Substitutions in a minibinder against a Fusarium Atg16 domain protein

A lone phenylalanine sits near the middle of this site, on a helical surface that is otherwise largely polar, with a few leucines and a valine nearby. The target is an autophagy-related protein 16 domain-containing protein from Fusarium, and the binder is a 64-residue helical minibinder. The structures and outcomes are all model predictions, untested by experiment.

Target sequence: MSDQRVVIVEVTPPREEYDEQHFLEKEIDLAESKIERLQDKKDRLNERIGKLNHKTKSLTKSNERFEEVLDRSQQEGASRRDLETGLESLKQSRETCLENEKTLLELDLEALGILKKIREWEVYREKLETRQEEMRFEEWMRREEGLRYQDWRKSKYSRD

Starting binder: MSELEKIQRKLEEAARRGGSQSEYIKLYVEFLAVYRDNDIDGFEEIEDKFFSAFEEELERNKKR

Here is the predicted structure of the unmutated complex.
Amino acid sequence: MSDQRVVIVEVTPPREEYDEQHFLEKEIDLAESKIERLQDKKDRLNERIGKLNHKTKSLTKSNERFEEVLDRSQQEGASRRDLETGLESLKQSRETCLENEKTLLELDLEALGILKKIREWEVYREKLETRQEEMRFEEWMRREEGLRYQDWRKSKYSRD
Amino acid sequence: MSELEKIQRKLEEAARRGGSQSEYIKLYVEFLAVYRDNDIDGFEEIEDKFFSAFEEELERNKKR
Repeated sequence: MSDQRVVIVEVTPPREEYDEQHFLEKEIDLAESKIERLQDKKDRLNERIGKLNHKTKSLTKSNERFEEVLDRSQQEGASRRDLETGLESLKQSRETCLENEKTLLELDLEALGILKKIREWEVYREKLETRQEEMRFEEWMRREEGLRYQDWRKSKYSRD
Repeated sequence: MSELEKIQRKLEEAARRGGSQSEYIKLYVEFLAVYRDNDIDGFEEIEDKFFSAFEEELERNKKR
């Protein structure tokens, strides 16, 4: 750890400018950090949704194909015991698909909730950025007024 | 080795000797049980091998 601690002696620029500008910068950084974390959470959730959706669709196709196999096996004289084992497995796979579809709905709702939170932070950041632009315009206007006053003073004391 | 690898090896071995529908059904049920309980990659590749085995057995029966 560096042994250089910054000893903050309060050197106070005009308090209104320093405090508000610093506050806006910190709050924008905070909002950006919150948005980034929420985006990461949304990405992980979307990855879960994608994997589960793919698995469920694959199982649905497999269930249809396996049912056809069992039907053909029955026609070919497969034992009743083997057919019952296959049908029980098919039942369990269909139940898994229904459970996965319910879970996908729950995850979709969670993802919508995250998007709402992201939007709320974005609106907050936009308000802060708008206030920053207002401060920059106010400073520009003060500088412009100062330059025009200086030009007026020069012309007043200049001899043609 | 993983349960999935064991099932895949059993399927490949059965396919080499021209296994029965009964054999393939039992292995497929085991395969689905592992897949339902686990988050695994490669499901479709292994499934295609199962259905290829089912089709090969069907063709053998038609030639009898």

That phenylalanine is target Phe66. At the start, the binder's Tyr28 (second helix) and Phe51 (third helix) lie against it, with polar contacts extending to either side. Each round makes two substitutions in the reference, meaning the best design so far.

Round 1 puts Ser22→Ala and Val29→Leu into the binder's second helix, and predicted affinity falls far below the reference. Ser22 originally hydrogen bonds to target Asp82, while Val29 rests against target Thr85 and Ser89. The variant cannot be placed with confidence, so there are no new contacts to inspect. Alanine has no hydroxyl to offer the aspartate, and leucine may fit poorly in valine's space. Either could be responsible.

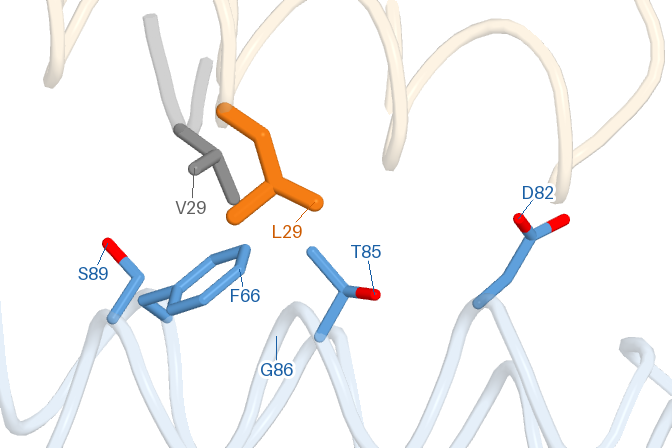
Val29→Leu near target Phe66, Thr85 and Ser89, with the old side chain gray, the new one orange and target residues blue. These views use one predicted model apiece and draw its polar contacts as dashes; the discussion ignores those that don't recur across predictions.

In round 2, introducing Arg36→Phe and Leu58→Arg decreases predicted affinity. Binder Arg36, at the end of the second helix, hydrogen bonds to target Gln92 and Ser93. Phenylalanine touches target Leu59, Ser93 and Thr96 but cannot make those bonds. On the third helix, binder Leu58 leans on target Arg72, and its replacement keeps that contact while putting two positive charges together. Both changes plausibly cost something.

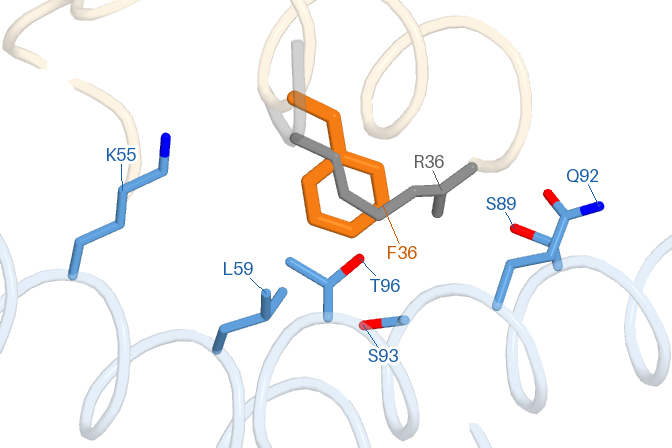
Arg36→Phe with target Leu59, Gln92, Ser93 and Thr96.

Round 3 tries Arg36→Asp and Leu58→Ile, and computationally this binder compares unfavorably with the reference. The short aspartate only grazes target Lys55 and Thr96, while isoleucine still meets target Arg72. The binder also loses contact from Ile25 to target Leu70, contact from Val29 to target Thr85, and the backbone hydrogen bond from Tyr35 to target Lys55, although Phe54 now reaches target Phe66. I read this as a loosening of the second helix, perhaps because aspartate lacks reach.

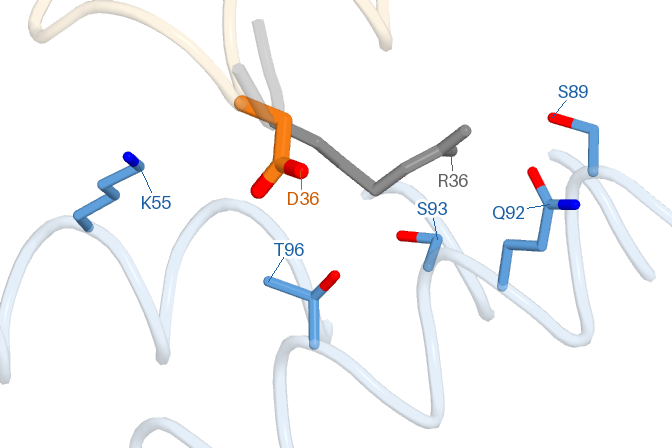
Arg36→Asp with target Lys55, Gln92, Ser93 and Thr96.

In round 4, following Glu44→Arg and Phe51→Tyr on the third helix, modelled affinity decreases. Binder Glu44 hydrogen bonds to target His54 and Ser58. Arginine still bonds to that serine but brings its charge close to target Lys61 and Arg65. Tyr51 gains a hydrogen bond to target Glu68 and gives up the phenylalanine's contact with target Phe66. The new bond apparently does not pay for the repulsion, the lost aromatic contact, or both.

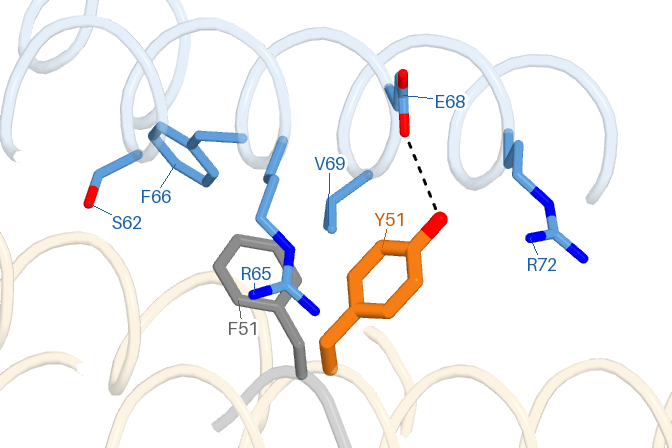
Phe51→Tyr with target Arg65, Phe66, Glu68 and Val69.

Round 5 brings Lys26→His and Glu57→Gln, and the target is expected to be bound better than by the reference. Binder Lys26, on the second helix, only brushes target Asp82, whereas histidine hydrogen bonds to it and settles against target Thr85. On the third helix, binder Glu57 sits near the likewise negative target Glu76, and neutral glutamine has no lasting contact. A bond is added and a repulsion removed, and both may help. This pair is carried forward in the new reference.

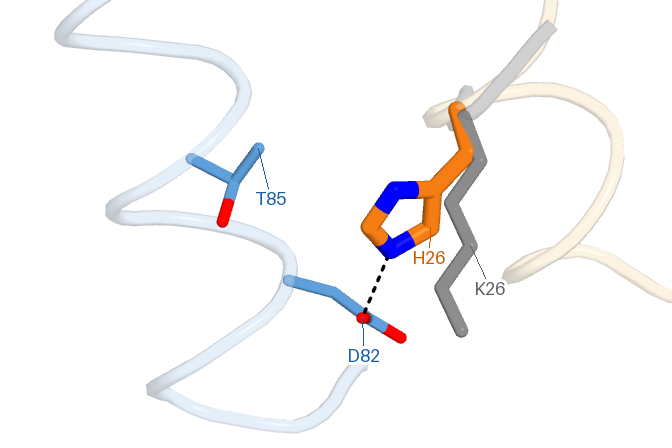
Lys26→His with target Asp82 and Thr85.

Round 6 is the variant with Arg36→Gln and Gly42→Asp, and its predicted affinity roughly matches the reference. Binder Arg36 here bonds to target Gln92 and also lies along target Ser93 and Thr96, while glutamine only skims them. Binder position 42, in the loop between the second and third helices, makes no steady contact either way. The arginine's bond seems dispensable in this setting, but the reference is retained.

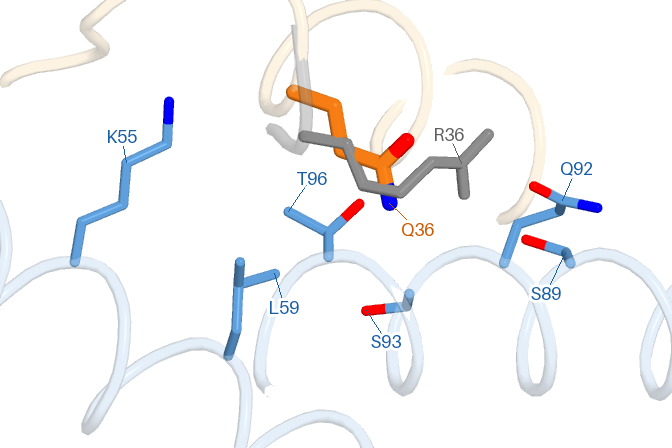
Arg36→Gln with target Gln92, Ser93 and Thr96.

In round 7, introducing Val29→Leu and Phe54→Val sharply decreases predicted affinity. In the reference, binder Val29 fits against target Phe66, Thr85 and Ser89, and binder Phe54, on the third helix, covers target Val69. No reliable binding arrangement emerges for the variant. Leu29 has now accompanied this result with two different partners, which makes it a suspect, though shrinking the ring at 54 could also hurt.

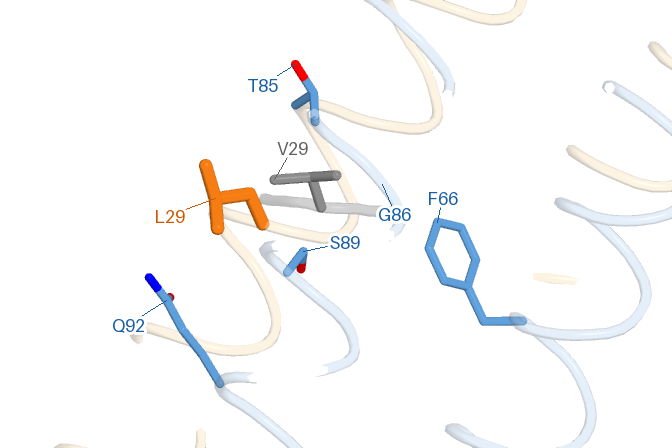
Val29→Leu with target Phe66, Thr85, Gly86 and Ser89.

Round 8 tries Val29→Ile and Phe54→Tyr, and the binder is computed to bind comparably to the reference, which stays. Ile29 keeps valine's contacts and adds target Gly86. Like valine, it branches at the beta carbon, which may explain why it fits where leucine seems not to. Tyr54 still covers target Val69 and hydrogen bonds to its backbone and to target Ser73. Binder Glu44 meanwhile loses its bond to target Ser58, so gains and losses may cancel.

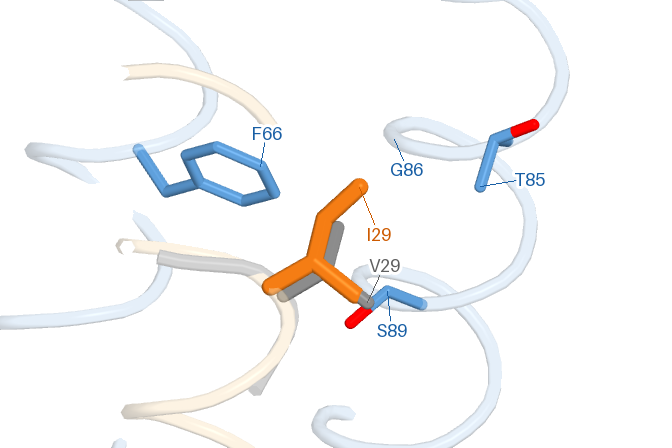
Val29→Ile with target Phe66, Thr85, Gly86 and Ser89.

In round 9, with Gln21→Ser and Tyr35→Ser, predicted affinity drops steeply. These sit at opposite ends of the binder's second helix. Gln21 reaches target Ser73 and Ala78, and serine holds neither. Tyr35 lies against target Lys55 and Leu59 and bonds to the lysine through its backbone, whereas Ser35 hardly meets them. Shortening both side chains probably weakens the helix's grip at each end.

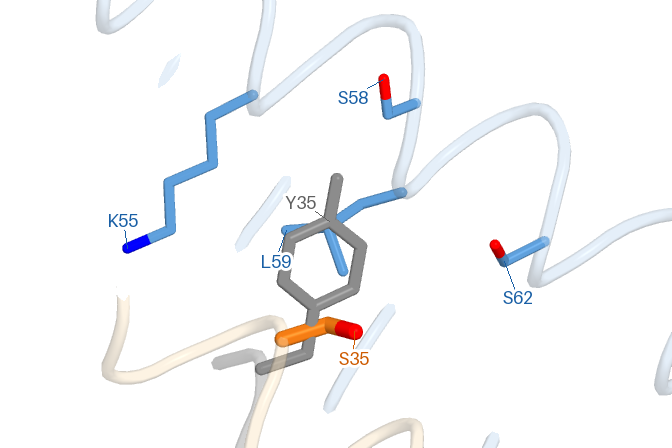
Tyr35→Ser with target Lys55, Ser58 and Leu59.

Round 10 makes Tyr28→His and Phe50→Trp, and the target should be bound about as well as by the reference, according to the model. The binder's smaller His28 ring still meets target Phe66. Binder Phe50, on the third helix, has no steady contact, but the larger tryptophan reaches target Phe66 and Val69. The center appears to tolerate this redistribution of aromatic bulk without profiting from it, and neither change is kept.

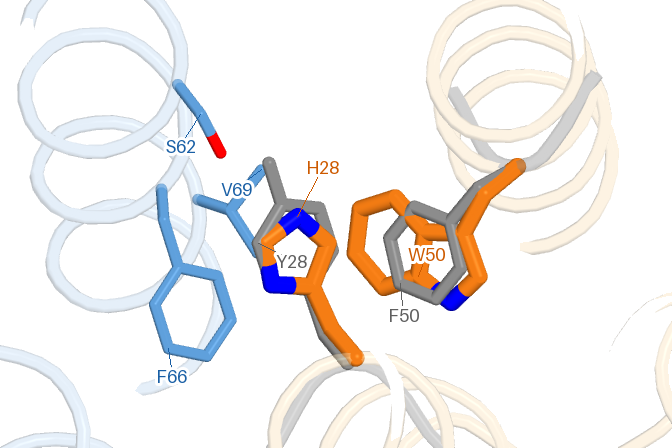
Tyr28→His and Phe50→Trp with target Ser62, Phe66 and Val69.

Round 11 is the variant with Ser22→Arg and Glu55→Trp, and computed affinity is greatly decreased. The substitutions remove binder Ser22's hydrogen bond to target Asp82 and the salt bridge from binder Glu55, on the third helix, to target Arg72. The model finds no dependable placement. Two polar anchors are exchanged for bulkier side chains at once, so the blame cannot be divided.

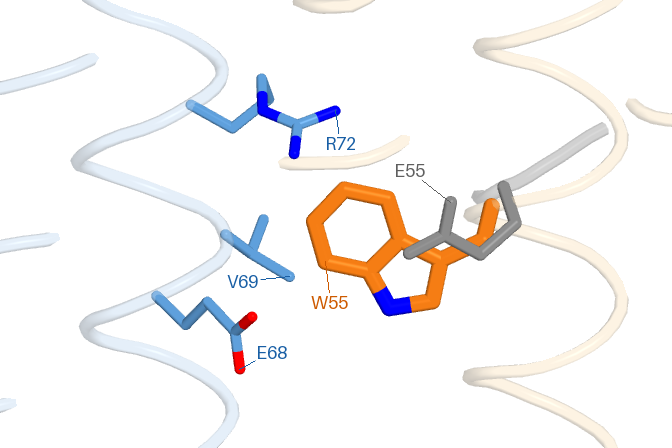
Glu55→Trp with target Glu68, Val69 and Arg72.

In round 12, introducing Arg36→Phe and Phe50→Glu lowers predicted affinity by a wide margin, and the position of the binder becomes uncertain. Phenylalanine again cannot replace Arg36's bond to target Gln92, but it allowed a defined complex in round 2. That casts suspicion on Glu50. Although binder Phe50 has no steady target contact, it may support the binder's core, where a charge would be costly.

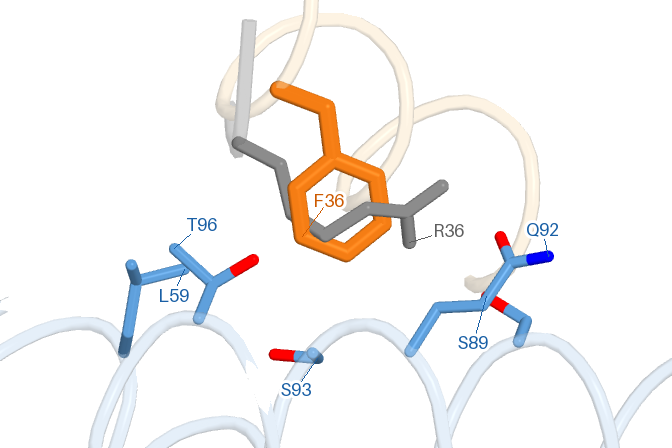
Arg36→Phe with target Leu59, Gln92, Ser93 and Thr96.

Round 13 combines Ser22→Arg with Glu44→Ile, and computationally it compares very unfavorably with the reference. You might expect binder Arg22 to pair with target Asp82, but it merely rests against it, loses the serine's hydrogen bond and comes close to the positive target Arg81. Ile44 cannot replace glutamate's bond to target Ser58, and binder Arg36 loses its packing against target Gln92 and Ser93. Every replacement of Ser22 so far accompanies a large predicted loss, suggesting that a small hydroxyl suits this spot.

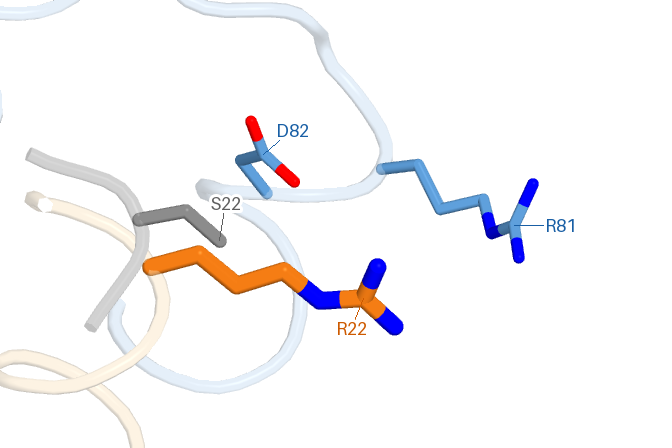
Ser22→Arg with target Arg81 and Asp82.

In round 14, following Arg36→Gln and Phe54→Tyr, modelled affinity increases. Binder Gln36 gives up arginine's bond to target Gln92, but bonds to target Thr96, bonds through its backbone to target Lys55, and nestles against target Leu59 and Ser93. Binder Tyr54 keeps the ring on target Val69 and adds bonds to that residue's backbone and to target Ser73. Binder Leu58 also reaches target Glu76. Each substitution appeared earlier in an even result with another partner, so those partners may have masked a benefit, or these two may work together. Both enter the reference.

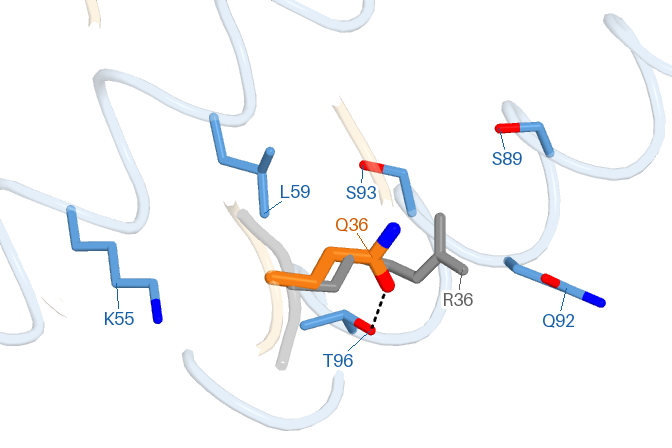
Arg36→Gln with target Lys55, Leu59, Ser93 and Thr96.

Round 15 makes Phe43→Tyr and Glu47→Gln, and the target is predicted to be bound far worse than by the reference. Binder Phe43, in the loop, has no steady contact in this model, and tyrosine only brushes target Ser58, Leu59 and Ser62. Binder Glu47, on the third helix, bonds to target Ser62 and lies beside target Arg65. Glutamine shifts its bond to target Ser58, and binder Val29 loses target Phe66. Removing a negative charge beside the arginine may unsettle the central fit.

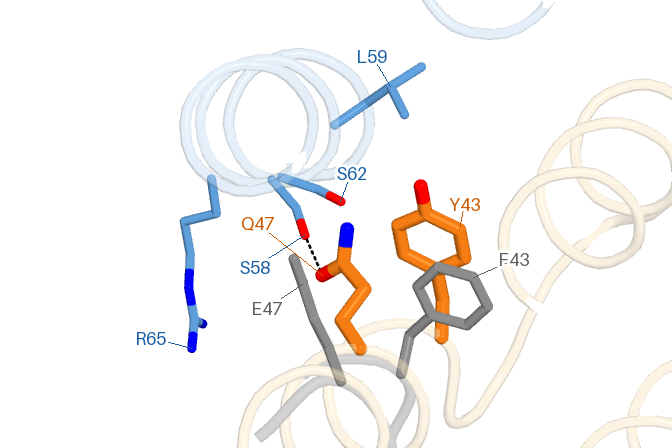
Glu47→Gln and Phe43→Tyr with target Ser58, Leu59, Ser62 and Arg65.

Round 16 is the variant with Gly19→Ala and Gln21→Ser, and predicted affinity ends up far below the reference. Binder position 19, in the loop before the second helix, has no steady contact before or after. Ser21 keeps target Ser73 but loses glutamine's reach to target Ala78, and neighboring contacts around target Asp82 reshuffle. These modest changes do not explain so large a drop. Ser21 is shared with round 9, but alanine could also strain a turn that needs glycine.

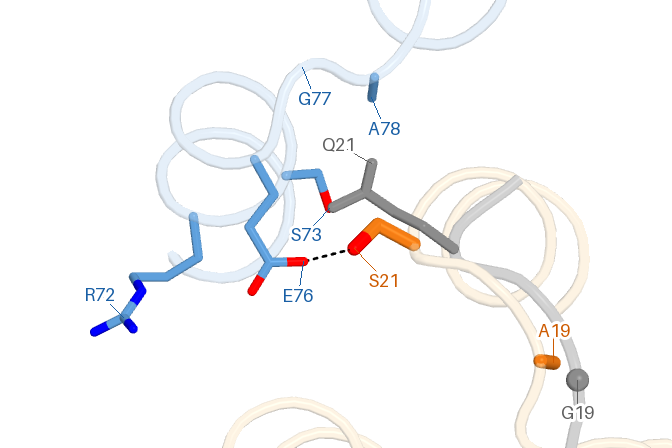
Gln21→Ser and Gly19→Ala with target Ser73, Glu76 and Ala78.

In round 17, introducing Tyr35→Val and Gly42→Glu increases predicted affinity. Binder Val35 gives up tyrosine's contact with target Ser58 but keeps target Leu59 and the backbone bond to target Lys55. Glu42 only grazes target His54, yet neighboring binder Asp41 now lies against that histidine and bonds to it through its backbone. Binder Gln21 gains a bond to target Ser73, while Gln36 loses its bond to target Lys55. The loop may be seating better. Compared with the serine of round 9, valine suggests that position 35 needs some hydrophobic bulk but no ring. Both substitutions are carried forward.

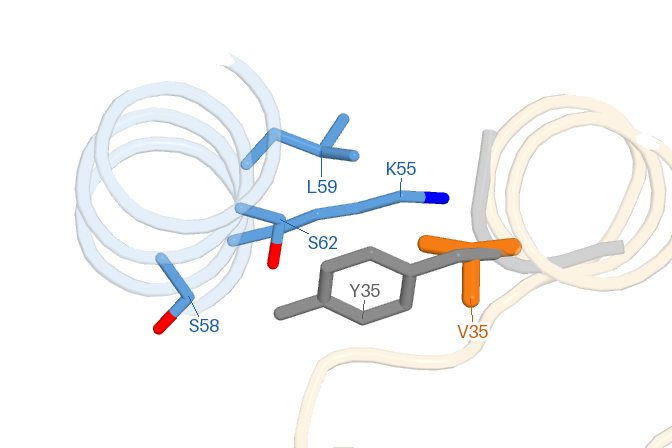
Tyr35→Val with target Lys55, Ser58 and Leu59.

Round 18 repeats Phe43→Tyr and Glu47→Gln on this reference, and the computed binding is much less favorable. Binder Phe43 now lies against target Ser58 and Leu59, and tyrosine keeps only the serine. Gln47 touches target Ser62 without glutamate's hydrogen bond. Binder Asp41 loses its packing against target His54 and Lys55, and a salt bridge gained between binder Glu55 and target Arg72 evidently does not compensate. These conservative-looking changes are disfavored in both backgrounds, though they are never tested apart.

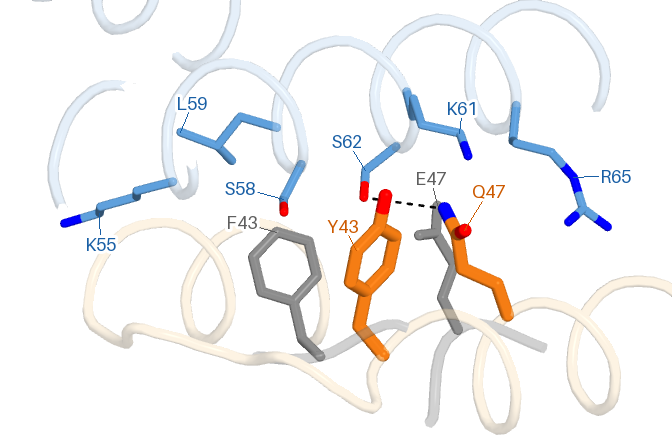
Phe43→Tyr and Glu47→Gln with target Ser58, Leu59, Ser62 and Arg65.

The best design overall is the one from round 17, carrying Lys26→His, Tyr35→Val, Arg36→Gln, Gly42→Glu, Phe54→Tyr and Glu57→Gln. It is predicted to bind far better than the start, with a confidently modelled interface.

Final binder: MSELEKIQRKLEEAARRGGSQSEYIHLYVEFLAVVQDNDIDEFEEIEDKFFSAYEEQLERNKKR

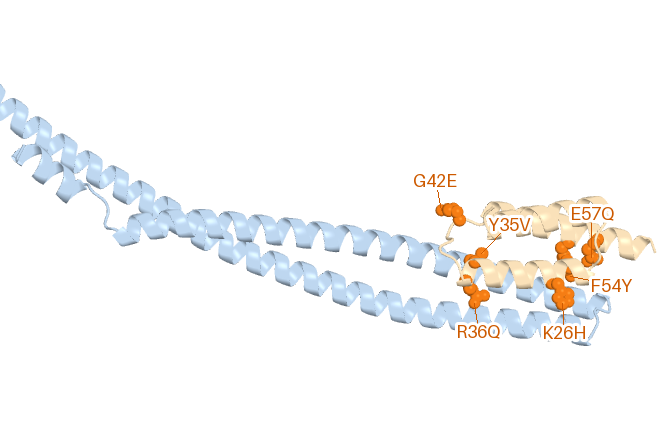
The final complex, with the target pale blue, the binder pale orange and side chains that differ from the start as orange spheres.

So what does this target want? Bearing in mind that every substitution came with a partner, the predictions favor a hydrophobic center held by well-fitted polar contacts. Binder Tyr28, Leu32 and a beta-branched residue at 29 surround target Phe66, Ile25 meets target Leu70, and Phe51 and Tyr54 cover target Val69, with the tyrosine also bonding to target Ser73.

At one end, they favor a long polar Gln21 by target Ser73, Ser22 and His26 as hydrogen bond partners for target Asp82, and a neutral residue at 57 near target Glu76. At the other, they favor Val35 and Phe43 against target Leu59, Gln36 bonding to target Thr96, and a loop lying close to target His54 and Lys55. Binder Glu44, Glu47 and Asp48 suit the stretch around target Ser58, Ser62 and Arg65.

The predictions argue against leucine at binder position 29, replacing Ser22, serine at 21 or 35, phenylalanine or aspartate at 36, a charge at 50, and Tyr43 together with Gln47. They also disfavor arginine at binder positions 22, 44 and 58, where it faces the target's own positive charges.